# Mutating a minibinder against a Bilophila HTH protein

The target is an HTH hxlR-type domain-containing protein from Bilophila.

Target sequence: MKQIKPQYNCSLELAMELVGGKWKLVLLWHLLSGTKRFSEIKRKLGDITQKMLTLQLRELEAAGLLTRTVYPVIPPHVEYSLTERGIELAPVLRGLCAWSGKYAVEKGITLAPLPPSRDGKDLPGAAESFPEA

Starting binder sequence: SSDPEANAEAVEILEAFGFEELMEEIGDLDVLVSAVSDDVEYMLEQGEISRRVFEKMMSVIAKAFKAAEGDIELFVEKLNEYLEELRNQ

Modelled complex:
Amino acid sequence: MKQIKPQYNCSLELAMELVGGKWKLVLLWHLLSGTKRFSEIKRKLGDITQKMLTLQLRELEAAGLLTRTVYPVIPPHVEYSLTERGIELAPVLRGLCAWSGKYAVEKGITLAPLPPSRDGKDLPGAAESFPEA
Amino acid sequence: SSDPEANAEAVEILEAFGFEELMEEIGDLDVLVSAVSDDVEYMLEQGEISRRVFEKMMSVIAKAFKAAEGDIELFVEKLNEYLEELRNQ
């Protein structure tokens, strides 16, 4: 499991340790719409492997950005939700999406529309209709 | 009641998950069983399996989970045992 050091050169280096890589920010983005099960997250992310998703979820949980809930039923039901600290990333994620959306228009990059969420509620970006990754 | 075709289908699908690899990749029993159960439920929702096959699959998973008492390696062992029993009904 990745260890957070007591010192970093700058806050961006810490941010990269917490939420960097291919999957973490997009994973957090999908959890902004509500609690999800492992398989739901996997389907939203597409080509992520079981092993990689497990690692990403453990690291985000260790960073205090999401929590895992195990329901005492048989077979067990496991859900993932953002913590308050994880939700605080919403404006950061919206800003990144807005920036990359402008880049895509300028460079002629096509952004495929994401499927609508199952409950029809996209978190914070829905009102502005900016592109999503 | 016994339904050999449904039994065989349930066994074939559960074996295709590759539980030994899932055990190594996921490493947490609750997450593994929840993920597999979610996938089986999704198959039912998509019409890929009948309700009868779904019920057999979930029964085997639940039985193995109870027998495992929190031990992921014992879960896989019991699951394989119960799949063999189901195949022979």
């Amino acid at each position: 499991m990745k260890q957070i050091k007591p010192q970093y050169n700058c806050s961006l280096e810490l941010a990269m340790e917490l939420v960097g890589g291919k999957w973490k920010l997009v994973l957090l983005w999908h959890l902004l719409s509500g609690t999800k099960r492992f398989s739901e997250i996997k389907r939203k992310l597409g080509d992520i492997t079981q092993k990689m998703l497990t690692l990403q979820l453990r690291e985000l949980e260790a960073a205090g950005l999401l929590t895992r809930t195990v329901y005492p039923v048989i077979p067990p039901h496991v859900e993932y939700s953002l913590t308050e600290r994880g939700i605080e990333l919403a404006p950061v994620l919206r800003g990144l999406c807005a920036w990359s959306g402008k880049y895509a228009v300028e460079k002629g990059i096509t952004l495929a529309p994401l499927p609508p969420s199952r409950d029809g509620k996209d978190l914070p970006g829905a009102a502005e209709s900016f592109p999503e990754a | 009641s016994s339904d050999p075709e449904a039994n065989a289908e349930a066994v074939e699908i559960l074996e295709a998950f590759g539980f030994e690899e899932l055990m190594e990749e996921i490493g947490d029993l609750d997450v593994l069983v929840s993920a597999v159960s979610d996938d089986v439920e999704y198959m039912l929702e998509q019409g890929e399996i009948s309700r009868r096959v779904f019920e057999k699959m979930m029964s085997v998973i639940a039985k193995a989970f109870k027998a495992a008492e929190g031990d992921i390696e014992l879960f896989v062992e019991k699951l394989n045992e119960y799949l063999e029993e189901l195949r022979n009904q």

All structures and binding effects here are predictions; nothing has been measured.

## S34->N

Predicted affinity after S34->N falls far below that of the parent sequence, here the starting design. The binder's S34, in helix 3, rests against target H77 and V78 and hydrogen bonds to the V78 backbone. With asparagine, the binder cannot be placed reliably, so there are no new contacts to explain the loss. Serine stays.

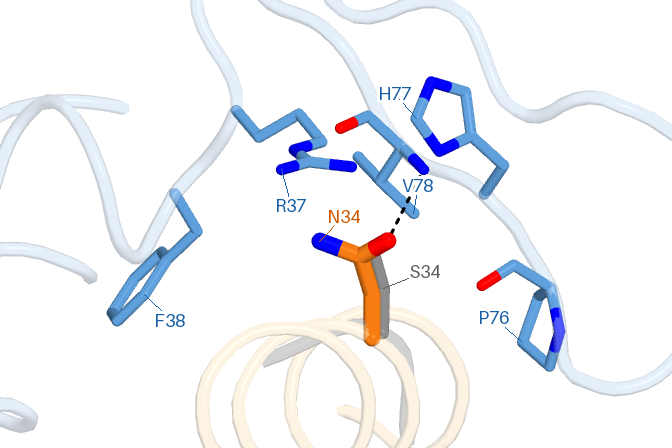
S34->N, with the old side chain in gray, the new one in orange, and target residues including R37, H77 and V78 in blue. Only one of the repeated predictions is pictured each time, with dashes for its possible hydrogen bonds; the description keeps to bonds found in a majority of the models.

## S34->D

The modelled interaction of the S34->D mutant gains a great deal of strength over the parent sequence. Aspartate preserves serine's contacts and adds a salt bridge to target R37. Elsewhere, binder I26 meets target F38, and hydrogen bonds form from the binder's E25 backbone to target T54 and from binder D38 to the target's E40 backbone. Since the similarly sized asparagine fares so poorly, the negative charge probably drives the gain. This mutant becomes the parent sequence.

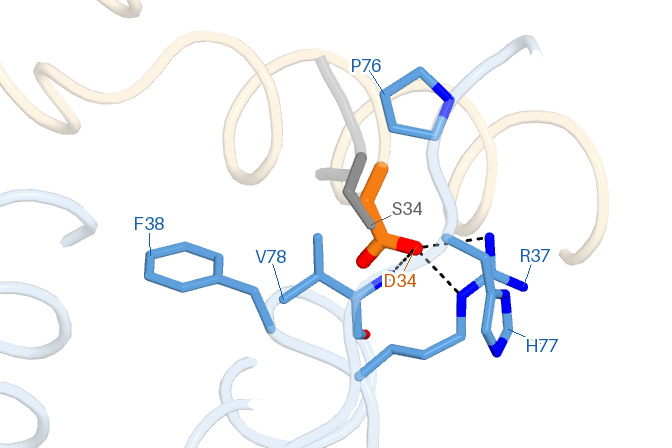
S34->D beside target R37, H77 and V78.

## F65->V

F65->V seems to diminish predicted affinity. In binder helix 4, both side chains touch I74 and P76 on a target loop, but the smaller valine probably covers less of this nonpolar patch. A new contact between binder Y42 and target R118 does not make up the difference, and F65 stays.

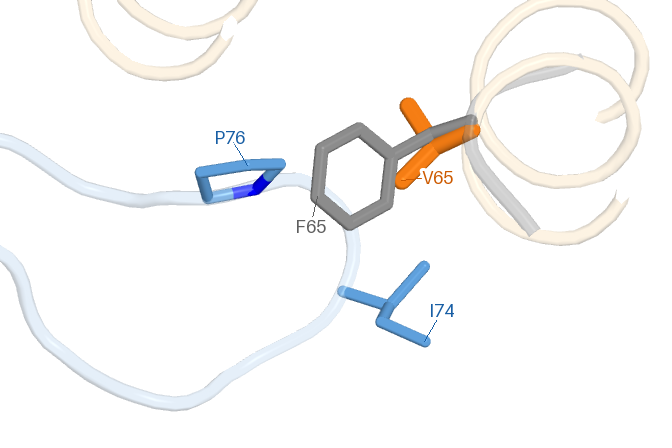
F65->V near target I74 and P76, with the old binder overlaid on the new pose.

## D34->E

Computed binding with D34->E worsens sharply. Aspartate reaches both target R37 and the target's V78 backbone, whereas the glutamate mutant has no dependable placement. The charge is unchanged, which suggests that the extra methylene carries the carboxylate too far for this site. D34 remains.

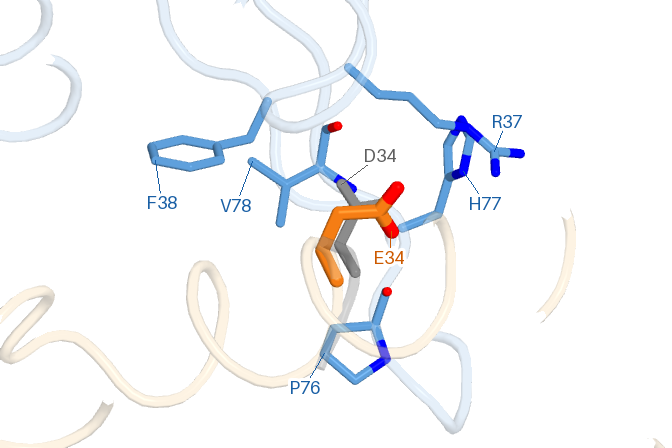
D34->E among target R37, F38, H77 and V78.

## E25->P

Affinity after E25->P is predicted to stand far below that of the parent sequence. In binder helix 2, proline keeps the contact with target K51 and the backbone hydrogen bond to target T54 but gives up target Q50, which binder I26 now touches. Binder V31 also loses target R68. These shifts look modest for so large a drop, so proline may be straining the helix. The mutation is discarded.

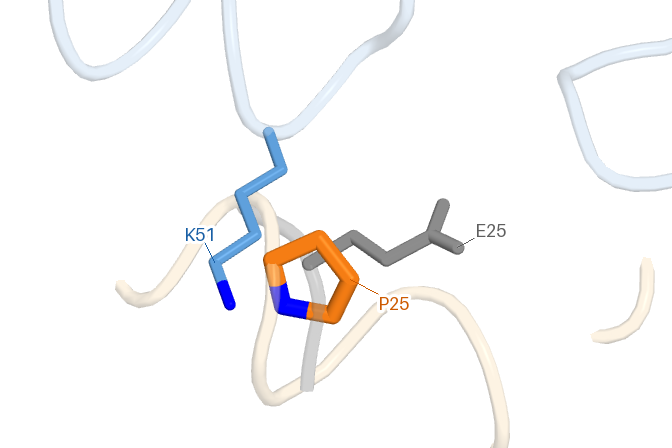
E25->P next to target K51, with the old binder overlaid on the new pose.

## D38->N

The D38->N mutant makes a stronger predicted interaction than the parent sequence. This helix 3 position still lies against target R37 and S39 and bonds to the target's E40 backbone, but it trades salt bridges with target R37 and R43 for a hydrogen bond to R43.

Why would losing charge help? The binder already has D34, D39 and E41 nearby, so a neutral amide may ease repulsion among them and cost less to remove from water. N38 joins D34 in the parent sequence.

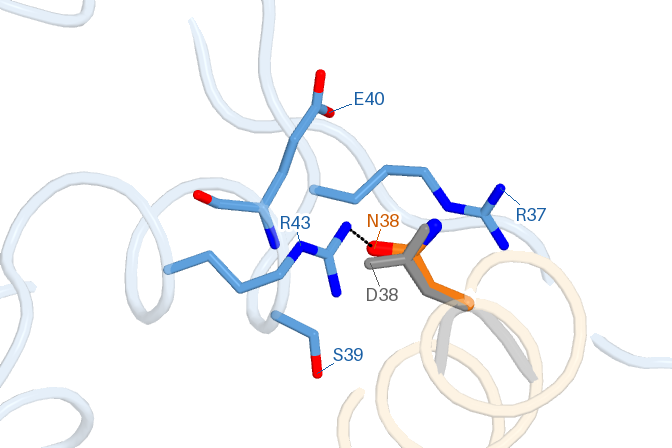
D38->N with target R37, S39, E40 and R43, the old binder overlaid on the new pose.

## D39->P

D39->P appears to lower modelled affinity. Binder D39 hydrogen bonds to target S39 and forms a salt bridge with target R43, while proline merely touches target S39 and L123. Binder N38 loses its hydrogen bonds and binder Y42 leaves target R43, although binder M58 and I61 pick up target P75. Proline likely disturbs helix 3 as well as removing a useful charge, and D39 is kept.

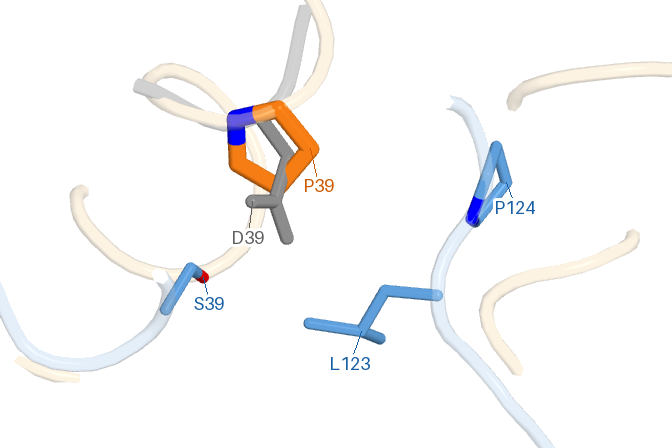
D39->P near target S39, L123 and P124, with the old binder overlaid on the new pose.

## D34->R

Binding with D34->R is expected to be much worse, and the mutant yields no trustworthy arrangement of the complex. A long, positive side chain replaces the short acid that pairs with target R37, so crowding and charge repulsion are both plausible causes. The parent sequence keeps D34.

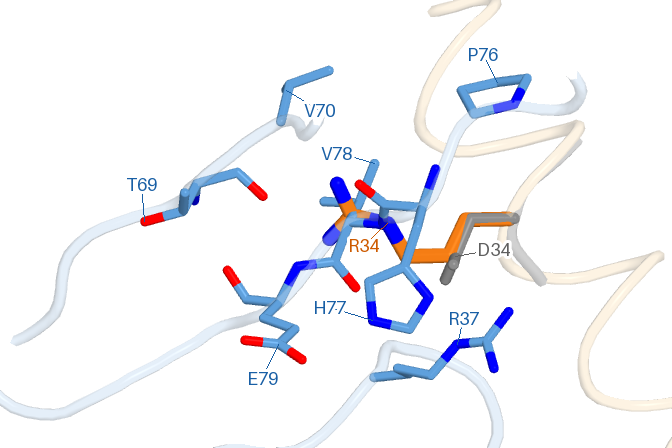
D34->R overlaid on the earlier design's pose, amid target R37, V70, H77 and V78.

## I26->Q

Computed affinity after I26->Q sits below that of the parent sequence. Isoleucine, in binder helix 2, leans on target F38. Glutamine abandons that ring and hydrogen bonds to target T54, while its backbone bonds to target R58. The binder's L22 backbone gains a bond to target Q50, but binder E25 loses its bond to target T54, and binder D34 fits less closely against target R37. The new polar contacts apparently do not repay these losses, so I26 stays.

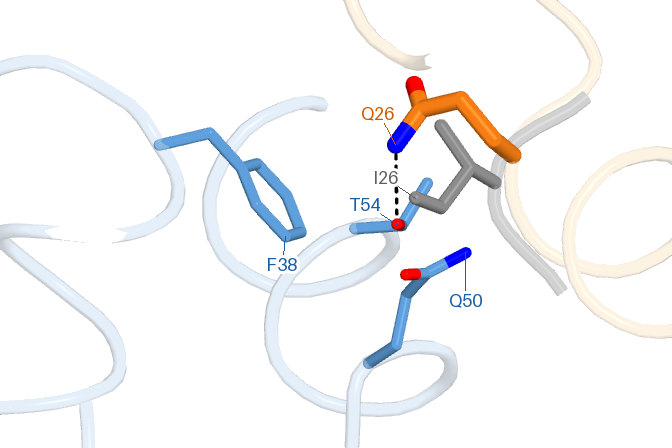
I26->Q facing target F38, Q50 and T54.

## V31->F

The V31->F mutant loses a great deal of predicted binding strength against the parent sequence. Valine in binder helix 3 nestles against target F38 and R68. With phenylalanine, the binder's position becomes uncertain, perhaps because the ring is too big for that space. V31 is retained.

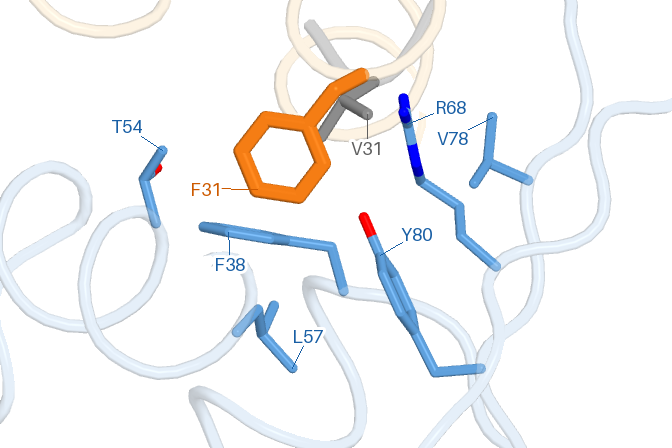
V31->F surrounded by target F38, L57, R68 and Y80.

## D28->E

D28->E seems to leave predicted affinity intact. From the binder loop between helices 2 and 3, aspartate forms a salt bridge with target R68. Glutamate keeps it and also reaches target R58, a benefit possibly offset by the cost of ordering a more flexible side chain. The mutation is not carried forward.

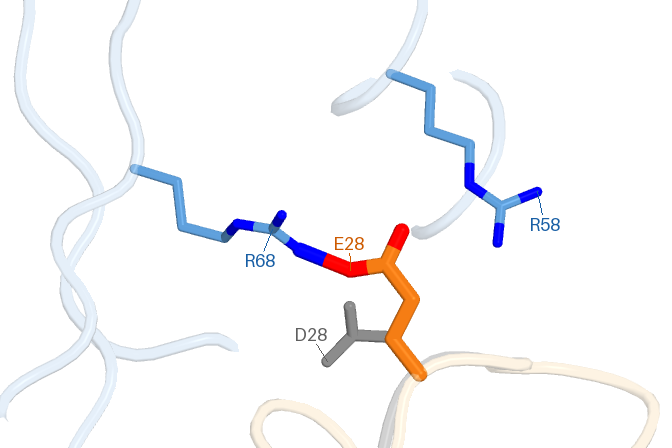
D28->E alongside target R58 and R68.

## D30->Y

Modelled binding with D30->Y holds. Both side chains, early in binder helix 3, lie against target V70 and P76. That a small acid and a large aromatic do about equally well suggests a tolerant position. The parent sequence keeps D30.

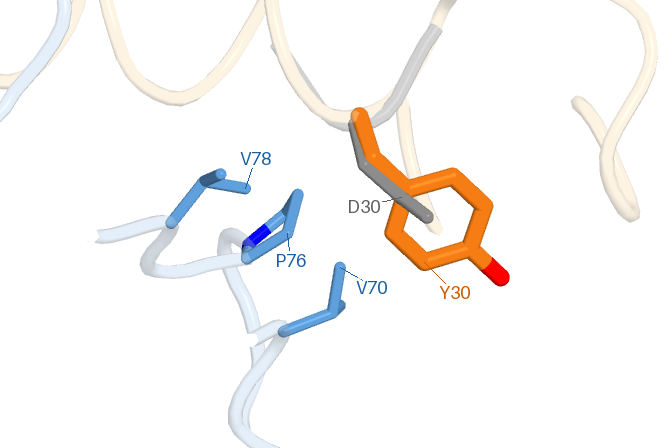
D30->Y beside target V70, P76 and V78.

## I26->H

Expected affinity after I26->H comes in below that of the parent sequence. Histidine maintains contact with target F38 and adds a hydrogen bond to target Q50, while its backbone bonds to target R58. As with glutamine, however, binder D34 sits less snugly against target R37. Both results point to a preference for a nonpolar side chain here, and isoleucine remains.

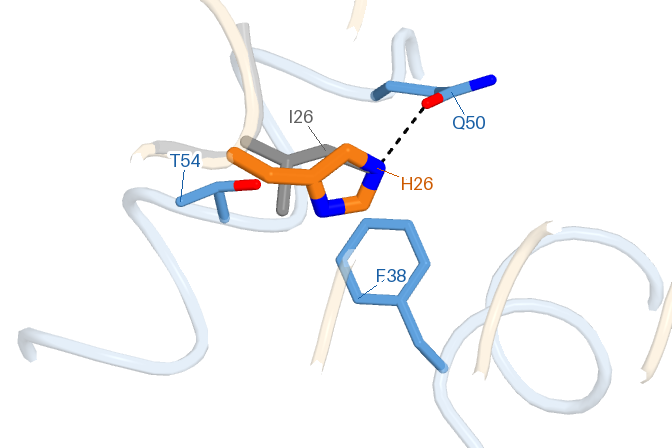
I26->H facing target F38, Q50 and T54.

## A35->Y

The computed interaction of the A35->Y mutant is weaker than that of the parent sequence. Alanine in binder helix 3 touches target F38, and its backbone hydrogen bonds to target S39. Tyrosine spreads across target F38, S39, K42 and Q50 and bonds to Q50, but the backbone bond disappears. So do the bonds from binder E25 to target T54 and from binder N38 to target E40, and binder D34 loosens against target R37. The bulky ring probably nudges the surfaces apart. A35 stays.

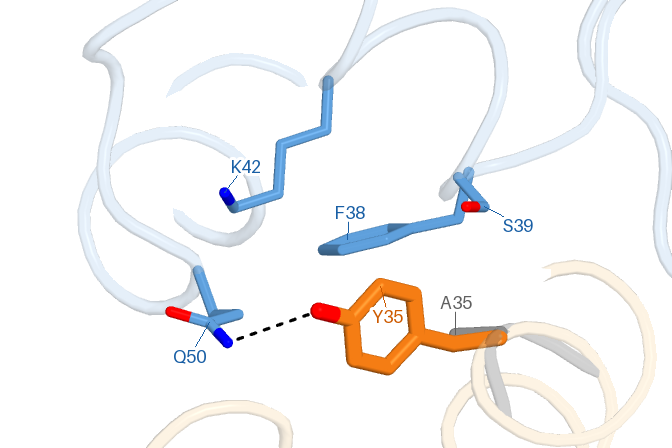
A35->Y with target F38, S39, K42 and Q50.

## D34->E in the N38 background

D34->E seems to cut predicted affinity severely in this background too. Where aspartate engages target R37 and V78, glutamate again leaves the binder without a well-defined placement. Removing the nearby charge at binder position 38 apparently does nothing to accommodate the longer acid, and D34 is kept.

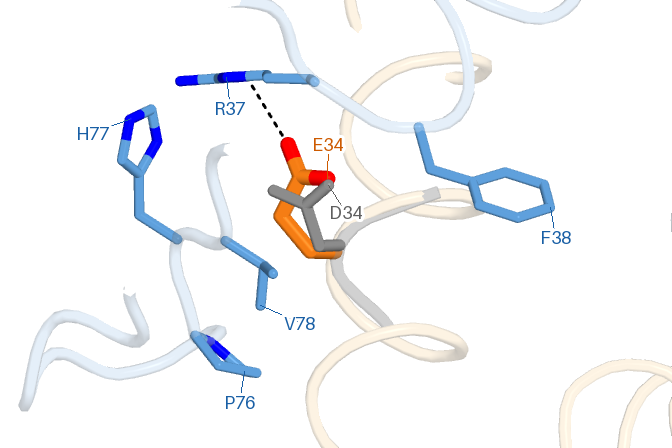
D34->E near target R37, P76, H77 and V78.

## E25->M

Binding with E25->M is predicted to hold. Methionine preserves the contact with target K51 and the backbone hydrogen bond to target T54, and it also touches target Q50. The charge therefore looks dispensable, which supports the idea that proline's problem here is backbone geometry. With no clear gain, E25 stays.

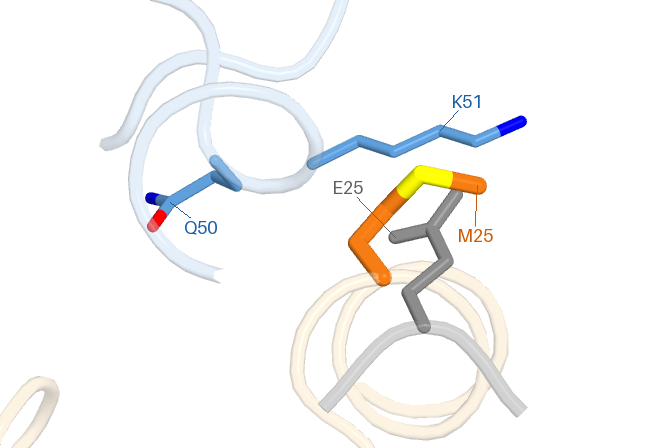
E25->M next to target Q50 and K51.

## Y42->F

Modelled affinity after Y42->F stands about level with that of the parent sequence. Either ring in binder helix 3 rests against target R43, so the tyrosine hydroxyl probably contributes little. Y42 is retained.

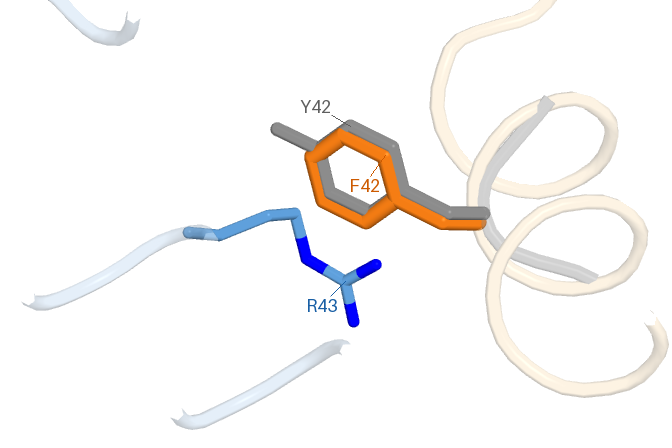
Y42->F beside target R43.

## The final design: S34->D and D38->N

The best design overall carries S34->D and D38->N. It is predicted to bind far better than the starting design, and its interface is modelled with confidence.

Final binder sequence: SSDPEANAEAVEILEAFGFEELMEEIGDLDVLVDAVSNDVEYMLEQGEISRRVFEKMMSVIAKAFKAAEGDIELFVEKLNEYLEELRNQ

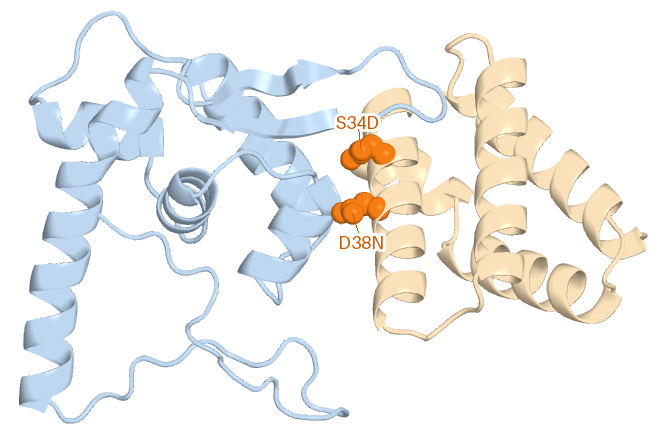
The whole final complex, with the target in pale blue, the binder in pale orange, and the changed binder side chains D34 and N38 as orange spheres.

## What this target wants from a binder

The predictions favor an interface built around binder helix 3. Position 34 is especially demanding: aspartate pairs with target R37 while bonding to the target's V78 backbone, and asparagine, glutamate and arginine all fare far worse. At binder position 38, neutral asparagine is preferred to aspartate, while binder D39 supplies a salt bridge to target R43.

Around target F38, the predictions favor the binder's aliphatic I26, V31 and A35. Against target I74 and P76, they prefer phenylalanine to valine at binder position 65. Other binder positions offer more freedom: glutamate or methionine at 25, either acid at 28, aspartate or tyrosine at 30, and tyrosine or phenylalanine at 42.

The predictions argue against proline at helical binder positions 25 and 39, large rings at 31 and 35, and polar replacements at 26. Across these mutants, side chains that suit the available space and preserve neighboring interactions tend to do better in the predictions than those that add contacts at their neighbors' expense.